The target is the phosphocarrier protein NPr from Planctomyces sp. SH-PL14, with the sequence MSETMTLNRTVTVVNENGLHMIPCSLMVRLIKDFQGDVRLSNGQHEADCKSMFDLLQLAAAPGTTLSLTVTGEQAEIMAEQISRFFENGFKLES

The binder is a nanobody of 114 residues, which starts as QVQLVETGGGLVQPGGSLRLSCTASGFTIKDDWVTWYRQAPGKQRELVAVIGPDGDETNYTDSVRGRFTISRDNTKNMVYLQMNSLKPEDTAVYYCNVGDYDSWGQGTQVTVSS

Predicted complex (target, then binder):
Amino acid sequence: MSETMTLNRTVTVVNENGLHMIPCSLMVRLIKDFQGDVRLSNGQHEADCKSMFDLLQLAAAPGTTLSLTVTGEQAEIMAEQISRFFENGFKLES
Amino acid sequence: QVQLVETGGGLVQPGGSLRLSCTASGFTIKDDWVTWYRQAPGKQRELVAVIGPDGDETNYTDSVRGRFTISRDNTKNMVYLQMNSLKPEDTAVYYCNVGDYDSWGQGTQVTVSS
């Protein structure tokens, strides 16, 4: 039986230029086939991570800590992938 | 030299229209997302519109939805913002941005005044 899970994690922007247009576009691509919901919040605004507009409006600077919420089947795998994406400074692993 | 140049601003009456252009030189915008931002006096720069590399992923801030249309012509290395039904609240300097948020040009002034 499949179950929907909700996971909450904290991620930190570690790259020099922050959550700018290139990382946002890569995140949209990373998430686009995920059959669930992915949200980032800076405490004031909440972004749907499938929305380029929402991600750009976060305008997260280097050192910003964001709340990541992932809901769906295989949410743990998706949350791990996003956490590594942040930890690697928005570089996709080869 | 990588540059972005915004043109097409001006003084227009409420209800009028303007078409802004963003021209990139020194690089090709074909595979990049492009944004328009605006900044009114005394306010922070705000996101207005976004368009994806293929031209079919567009979105707008609520206050301009249905009035503004973002488009691109990759063969001319240009992006446009068609602004219809202009209101005094649309008065601002408008900037385009491509692929990197620190690539700001000088912007183009839009003034909507009776």
């Amino acid at each position: 039986m499949s179950e929907t899970m909700t996971l909450n994690r904290t991620v930190t922007v570690v790259n020099e230029n922050g959550l700018h247009m290139i990382p946002c576009s890569l995140m949209v691509r990373l998430i686009k086939d995920f059959q669930g919901d992915v949200r980032l919040s800076n405490g004031q605004h909440e972004a749907d991570c499938k929305s380029m507009f929402d991600l750009l409006q976060l305008a997260a600077a280097p050192g910003t800590t964001l709340s990541l919420t992932v809901t769906g089947e295989q949410a743990e795998i998706m949350a791990e992938q996003i956490s590594r994406f942040f930890e690697n400074g928005f570089k996709l692993e080869s | 030299q990588v540059q972005l140049v915004e043109t097409g601003g001006g003084l227009v009456q409420p209800g009028g229209s303007l078409r802004l252009s963003c021209t990139a030189s020194g690089f090709t915008i074909k595979d990049d997302w492009v944004t328009w931002y605006r900044q009114a006096p005394g306010k922070q720069r705000e996101l207005v519109a976004v368009i994806g590399p293929d031209g079919d992923e567009t979105n707008y801030t609520d206050s301009v939805r249905g009035r503004f249309t973002i488009s691109r012509d990759n063969t001319k290395n240009m992006v446009y913002l068609q602004m219809n039904s202009l209101k005094p609240e649309d008065t601002a300097v408008y900037y385009c941005n491509v692929g990197d948020y620190d690539s700001w040009g000088q912007g183009t002034q839009v003034t909507v005044s009776s």

Residues are numbered sequentially along each chain, not by an antibody scheme. Every structure and outcome here is a computed prediction, with no measured affinity behind it.

The starting nanobody sits against a hydrophobic, helical patch of NPr. From CDR1, Trp33 lies against the target's Met21 and Met52, and Thr35 also meets Met21. Framework residue Leu47 rests on the target's Phe53 and Leu56, while Val50 and Asn59 of CDR2 join it around Phe53. Each round mutates the best design so far, called the template, and is judged against it.

What happens with Trp33Leu+Asn97Tyr, in CDR1 and CDR3? The pair is predicted to weaken binding greatly. In the template, Trp33 covers the target's Met21 and Met52, and Asn97 only grazes Met21. The variant cannot be placed reliably on the target at all. Leucine may offer the methionines too little surface, or tyrosine may crowd them, but the two effects cannot be separated.

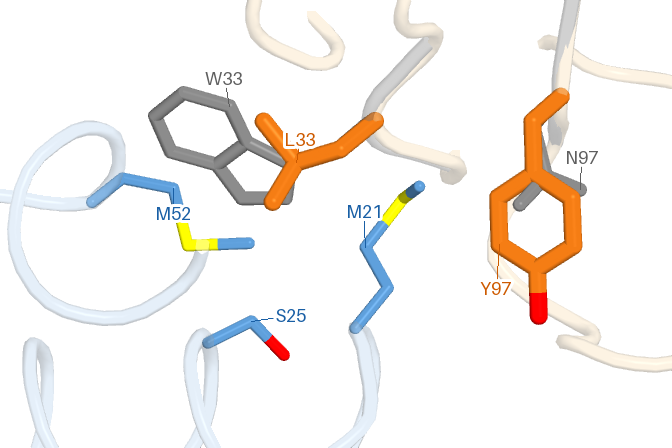
Trp33Leu+Asn97Tyr laid onto the template's pose near the target's Met21, Ser25 and Met52, with old side chains gray, new ones orange and target residues blue. Only one of the repeated predictions is pictured each time, with dashes for its possible hydrogen bonds; some don't hold up in repeat predictions, and the text doesn't count them.

How does Asn97Leu fare by itself? Predicted binding is essentially unchanged. Leucine settles against the target's Met21, which asparagine hardly reaches. A nonpolar side chain is a natural partner for methionine, yet the added contact brings no clear benefit, and the template keeps Asn97.

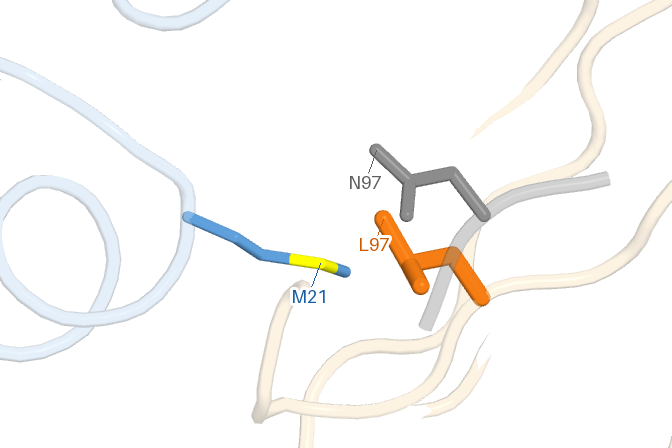
Asn97Leu beside the target's Met21.

What of Tyr101Asp+Asp102Leu, further along CDR3? Computed binding goes up, and both mutations enter the template. Neither position holds a steady contact with the target before or after, so contacts do not explain the gain. Moving the negative charge along by a residue may alter how the loop lies, but neither mutation can claim the credit alone.

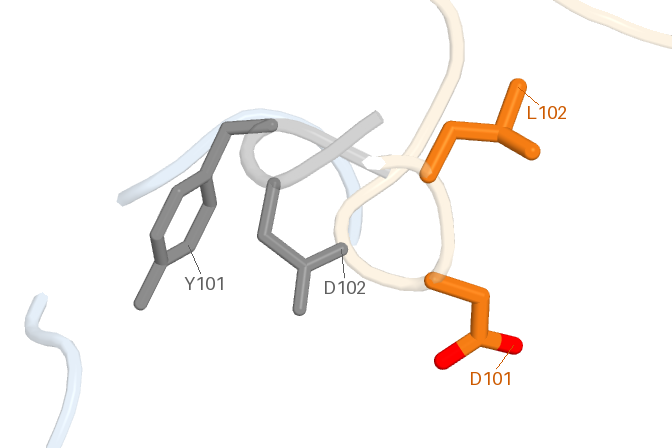
Tyr101Asp+Asp102Leu, with the old binder laid onto the new pose and no target residue near enough to draw.

Where does Thr35Tyr in CDR1 lead? It underperforms badly in silico. The compact threonine fits against the target's Met21, whereas with tyrosine no trustworthy complex emerges. The likely reason is that the space beside Met21 cannot take an aromatic ring.

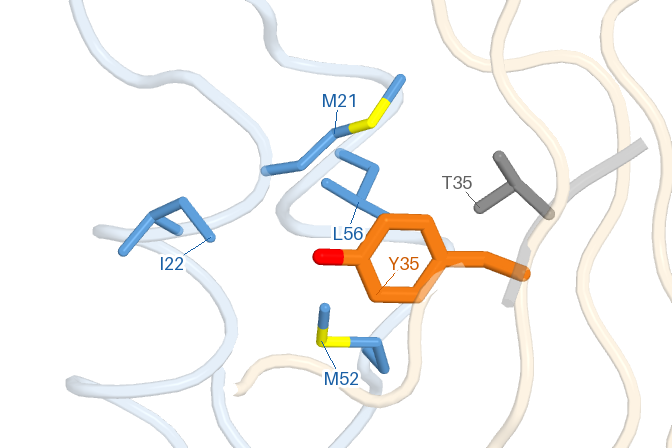
Thr35Tyr among the target's Met21, Ile22, Met52 and Leu56.

And Thr35Trp+Val50Ile, spanning CDR1 and CDR2? This combination is expected to hurt severely. Thr35 meets the target's Met21 and Val50 meets Phe53 in the template, but enlarging both leaves the binder without a convincing position. Crowding by tryptophan would agree with the tyrosine result, although isoleucine's share is unknown.

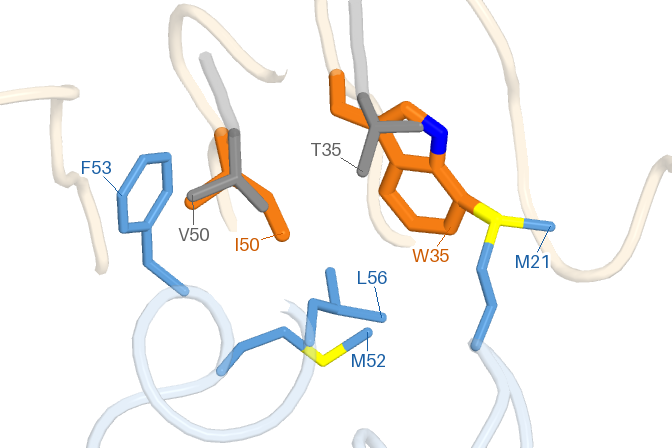
Thr35Trp+Val50Ile with the target's Met21, Met52, Phe53 and Leu56.

What does Asn59Val do in CDR2? Predicted binding is sharply reduced. Asn59 lies against the target's Phe53, and with valine the model no longer settles on a dependable pose. Valine might seem a good partner for an aromatic ring, but it branches close to the backbone and lacks asparagine's flat, polar amide. Either difference could matter here.

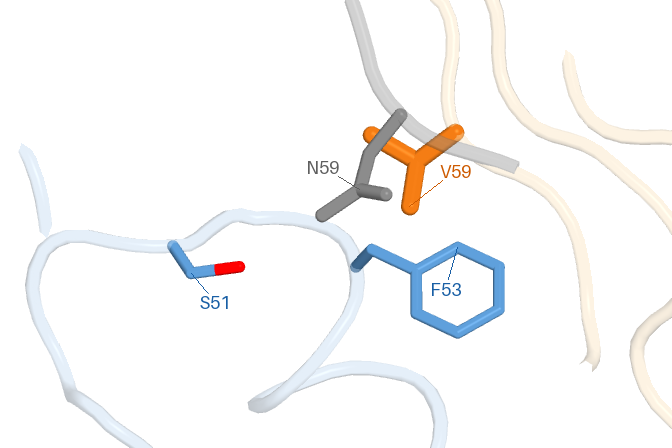
Asn59Val near the target's Ser51 and Phe53.

How about its neighbor, with Thr58Ile? This mutation is predicted to strengthen binding greatly, and Ile58 joins the template. Neither threonine nor isoleucine touches the target consistently, so there is no direct contact to account for it. Isoleucine favors an extended backbone and might steady the strand carrying Asn59, though that is conjecture.

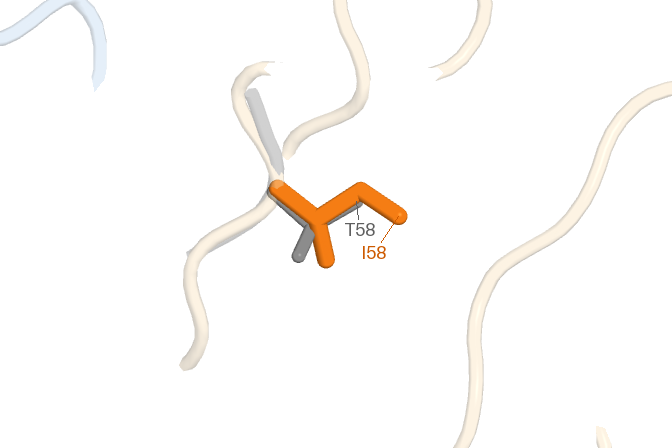
Thr58Ile, with no target residue within drawing range.

What follows from Asp101Ser in CDR3? Computed binding goes down steeply. In the template as now modelled, CDR3 engages the target: Asp101 sits against His20 and Met21 and hydrogen-bonds to the Met21 backbone. Serine merely brushes His20, and the binder's Leu102 also loses its hold on the target's Asn17. A carboxylate is a good acceptor for a backbone NH, and the shorter, neutral serine probably cannot anchor the loop in the same way.

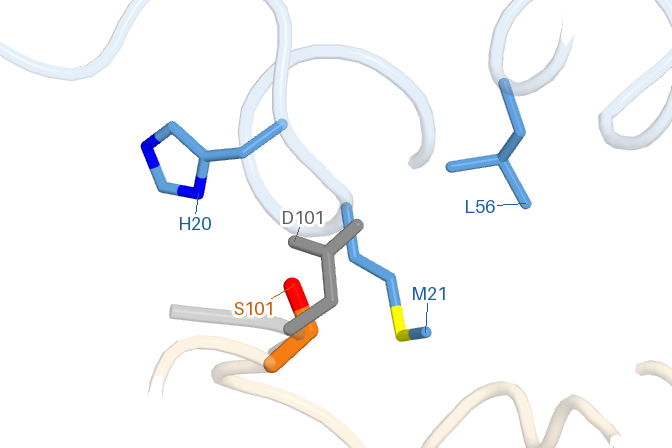
Asp101Ser with the target's His20, Met21 and Leu56.

What is the effect of Gly52Ser in the binder's CDR2? It is expected to hurt a great deal. The position has no lasting target contact with either residue, and the differences appear in CDR3. Asp100 trades its packing on the target's Ile22 for packing on His20, while Asp101 loses both His20 and its hydrogen bond to Met21. Glycine may allow a backbone shape or close fit that serine disturbs, shifting how the whole binder sits.

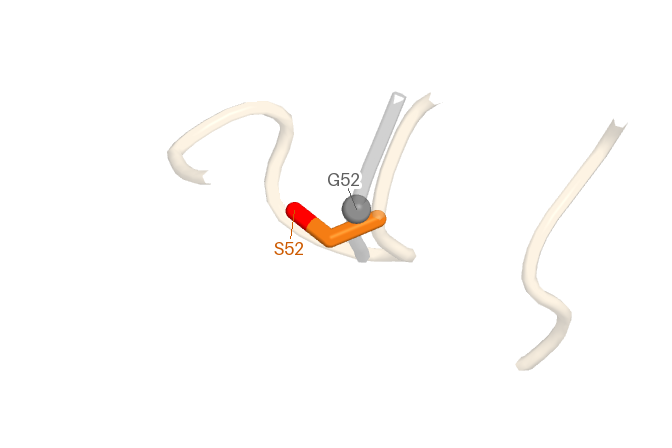
Gly52Ser in the binder, with no target residue close enough to show.

How does Thr35Leu compare with the template? Predicted binding is much reduced. Leucine keeps threonine's contact with the target's Met21 and also reaches Leu56. However, Asp101 gives up His20 and the hydrogen bond to Met21, and Leu102 leaves Asn17. Taken with tyrosine and tryptophan, this suggests that a larger residue at 35 disrupts the fit, even when it finds extra hydrophobic surface for itself.

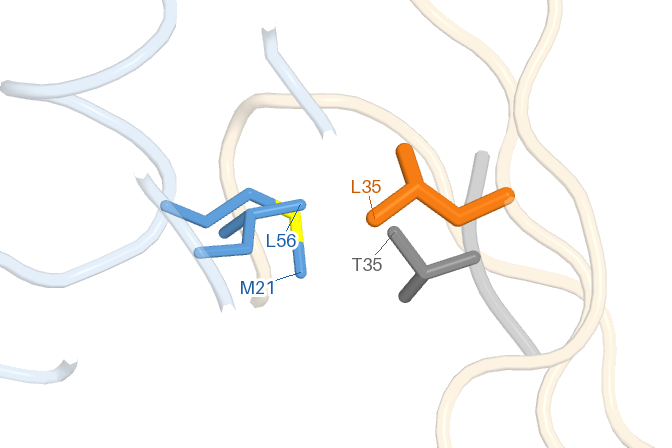
Thr35Leu beside the target's Met21 and Leu56.

What comes of Val98Ile+Asp100Tyr, both in CDR3? The variant underperforms by a wide margin in silico. Position 98 only skims the target's Met21, whether valine or isoleucine. Tyr100 retains the contact with Ile22 but not aspartate's hydrogen bond to His20, and neighboring Asp101 loses its packing on His20 and Met21 along with its backbone hydrogen bond. The loss of these polar anchors is a plausible cause, though it cannot be assigned to either mutation.

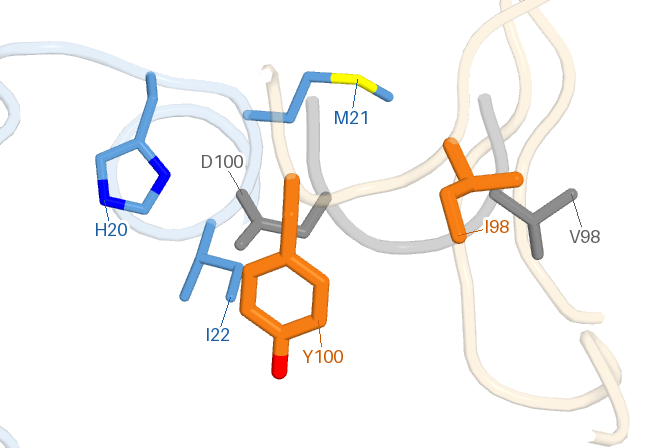
Val98Ile+Asp100Tyr near the target's His20, Met21 and Ile22.

What about Val34Leu+Asp100Ile, in CDR1 and CDR3? Together they are predicted to weaken binding substantially. Val34's faint touch on the target's Met21 disappears with leucine. Ile100 keeps neither the hydrogen bond to His20, which its side chain cannot make, nor the packing on Ile22. Asp101 also slips off Met21. CDR3 seems to loosen, but either mutation could be responsible.

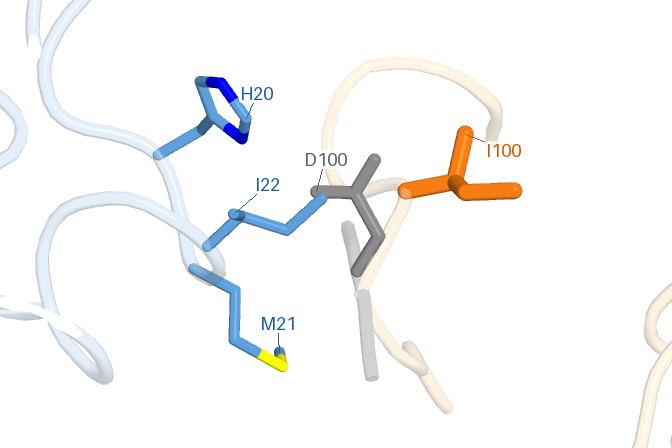
Asp100Ile with the target's His20, Met21 and Ile22.

And if the CDR1 mutation is Val34Gly, on its own? It outperforms the template in silico and is carried forward. Glycine gives up valine's marginal contact with the target's Met21, and Asp100 stops packing on Ile22, so the contacts offer no explanation. Removing a side chain between Trp33 and Thr35 may let that stretch adjust to the target, but this remains a guess.

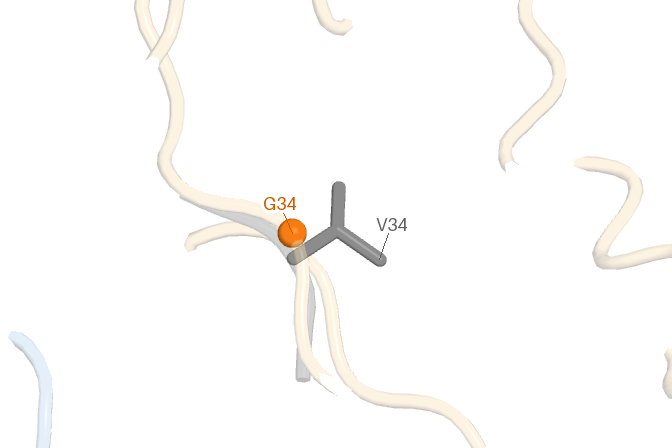
Val34Gly, with no target residue near enough to appear.

How does the template respond to Asn59Ile+Asp100Phe, in CDR2 and CDR3? Computed binding goes down drastically. Beforehand, Asn59 rests on the target's Phe53, and Asp100 by now only grazes Met21. Afterwards, no reliable arrangement of the complex is found. Isoleucine branches as valine does, so the result echoes Asn59Val, though Phe100 may contribute too.

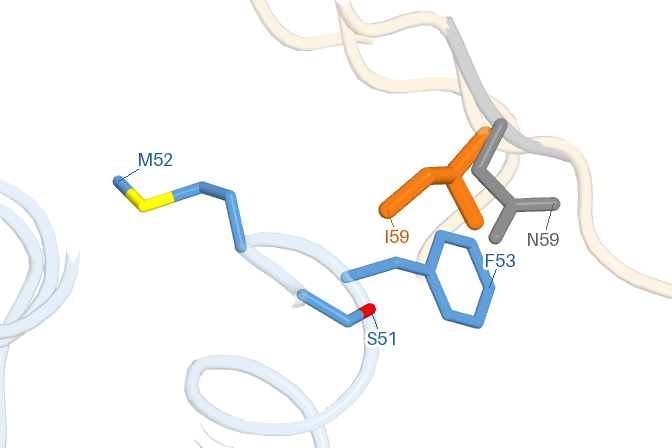
Asn59Ile laid onto the template's pose near the target's Ser51, Met52 and Phe53.

What does Gly99Phe bring to CDR3? It is expected to hurt, though more moderately. Glycine lightly touches the target's Met21 and Ile22, while phenylalanine packs properly against Ile22. Asp100 even regains Ile22 and its hydrogen bond to His20. These gains do not account for the decline. Perhaps the loop pays for losing glycine's backbone freedom.

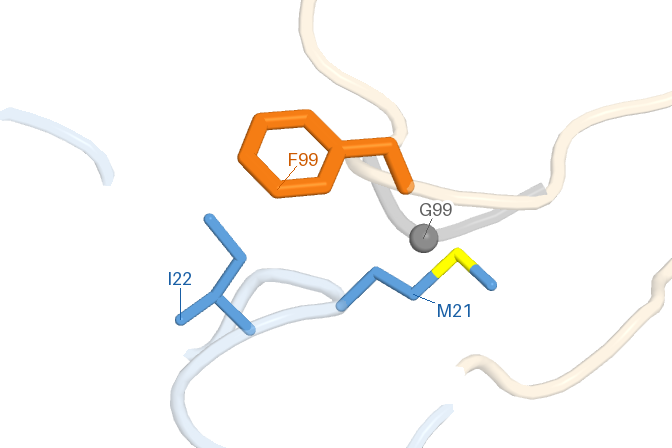
Gly99Phe beside the target's Met21 and Ile22.

Where does Val50Ala in CDR2 leave things? Predicted binding is reduced. Valine presses against the target's Phe53, which alanine scarcely reaches. Other contacts present in the template go as well: the binder's Thr61 leaves Phe53, and Trp33 leaves the target's Ser25. Valine's methyl groups appear to fill space beside the ring and help seat the surrounding residues.

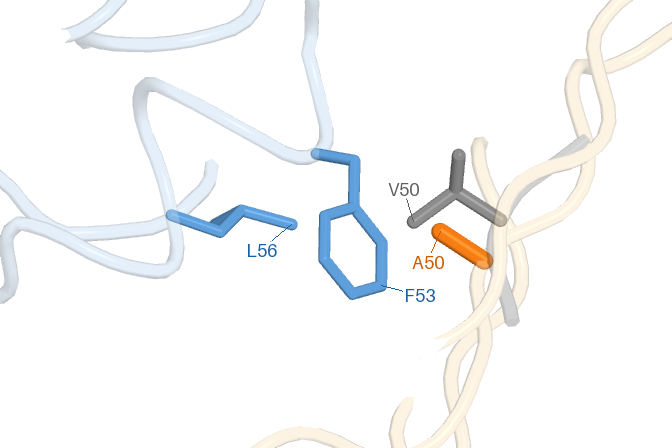
Val50Ala near the target's Phe53 and Leu56.

What happens when Asp101Tyr restores the starting residue in CDR3? The reversal is predicted to weaken binding markedly. Aspartate packs against the target's His20 and Met21 and hydrogen-bonds to the Met21 backbone, whereas tyrosine makes no persistent contact. Leu102 again loses Asn17. New packing of Asn97 on the target's Met21 and of Asp100 on Ile22 does not compensate. With both serine and tyrosine falling short, aspartate's particular reach and charge seem to be what suits this site.

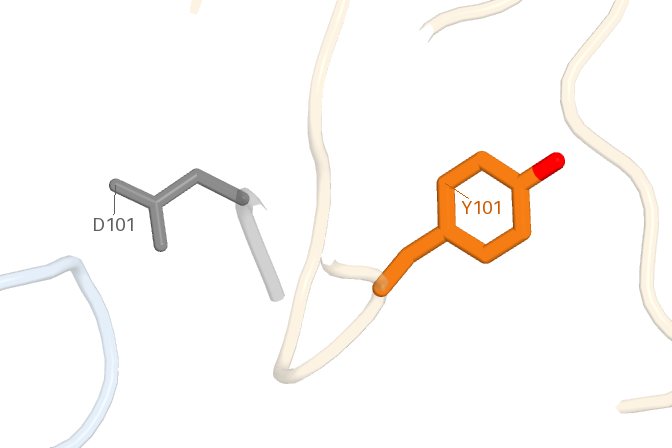
Asp101Tyr, with the old binder laid onto the new pose and no target residue close enough to draw.

The best design overall carries Val34Gly+Thr58Ile+Tyr101Asp+Asp102Leu. Its predicted binding is far better than that of the starting nanobody, and its interface is modelled with confidence. Its sequence is QVQLVETGGGLVQPGGSLRLSCTASGFTIKDDWGTWYRQAPGKQRELVAVIGPDGDEINYTDSVRGRFTISRDNTKNMVYLQMNSLKPEDTAVYYCNVGDDLSWGQGTQVTVSS

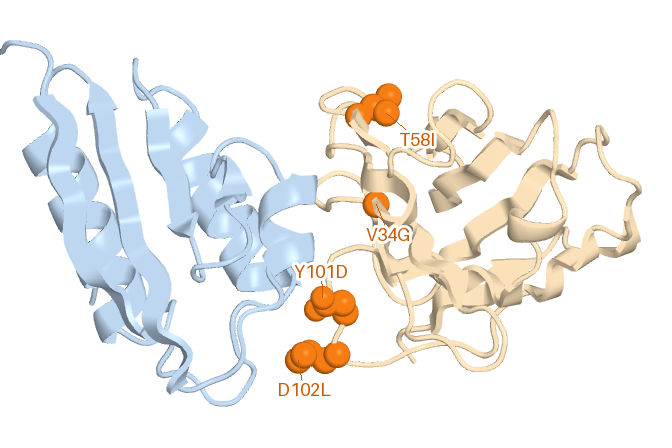
The whole final complex, with the target pale blue, the binder pale orange and side chains that differ from the start as orange spheres.

So what does this target want from a binder? The predictions favor a close fit on its hydrophobic helical surface, joined to a polar anchor at the edge. The target's Phe53 is surrounded by the binder's Leu47, Val50, Asn59 and Thr61, with Leu47 also reaching Leu56 and Gln57. Here valine is preferred to alanine at 50, and asparagine to a branched hydrophobic residue at 59. The broad ring of Trp33 covers the target's Ser25 and Met52, while position 35 does best with the small threonine against Met21.

In CDR3, the predictions favor aspartate at 101, lying against the target's His20 and Met21 and hydrogen-bonding to the Met21 backbone, with Leu102 beside it on Asn17 and His20. They also favor Ile58 and glycines at binder positions 34, 52 and 99, which make little or no direct contact and may act through the binder's shape.

The changes to avoid, on this computed evidence, are bulk at 35 or 99, a smaller side chain at 50, and anything that dislodges Asp101. Hydrophobic replacements for Asp100 also look unpromising, although they appear only alongside other mutations. Extra hydrophobic contact is not enough for this target: at 35, 97 and 99, it brings no gain in predicted binding.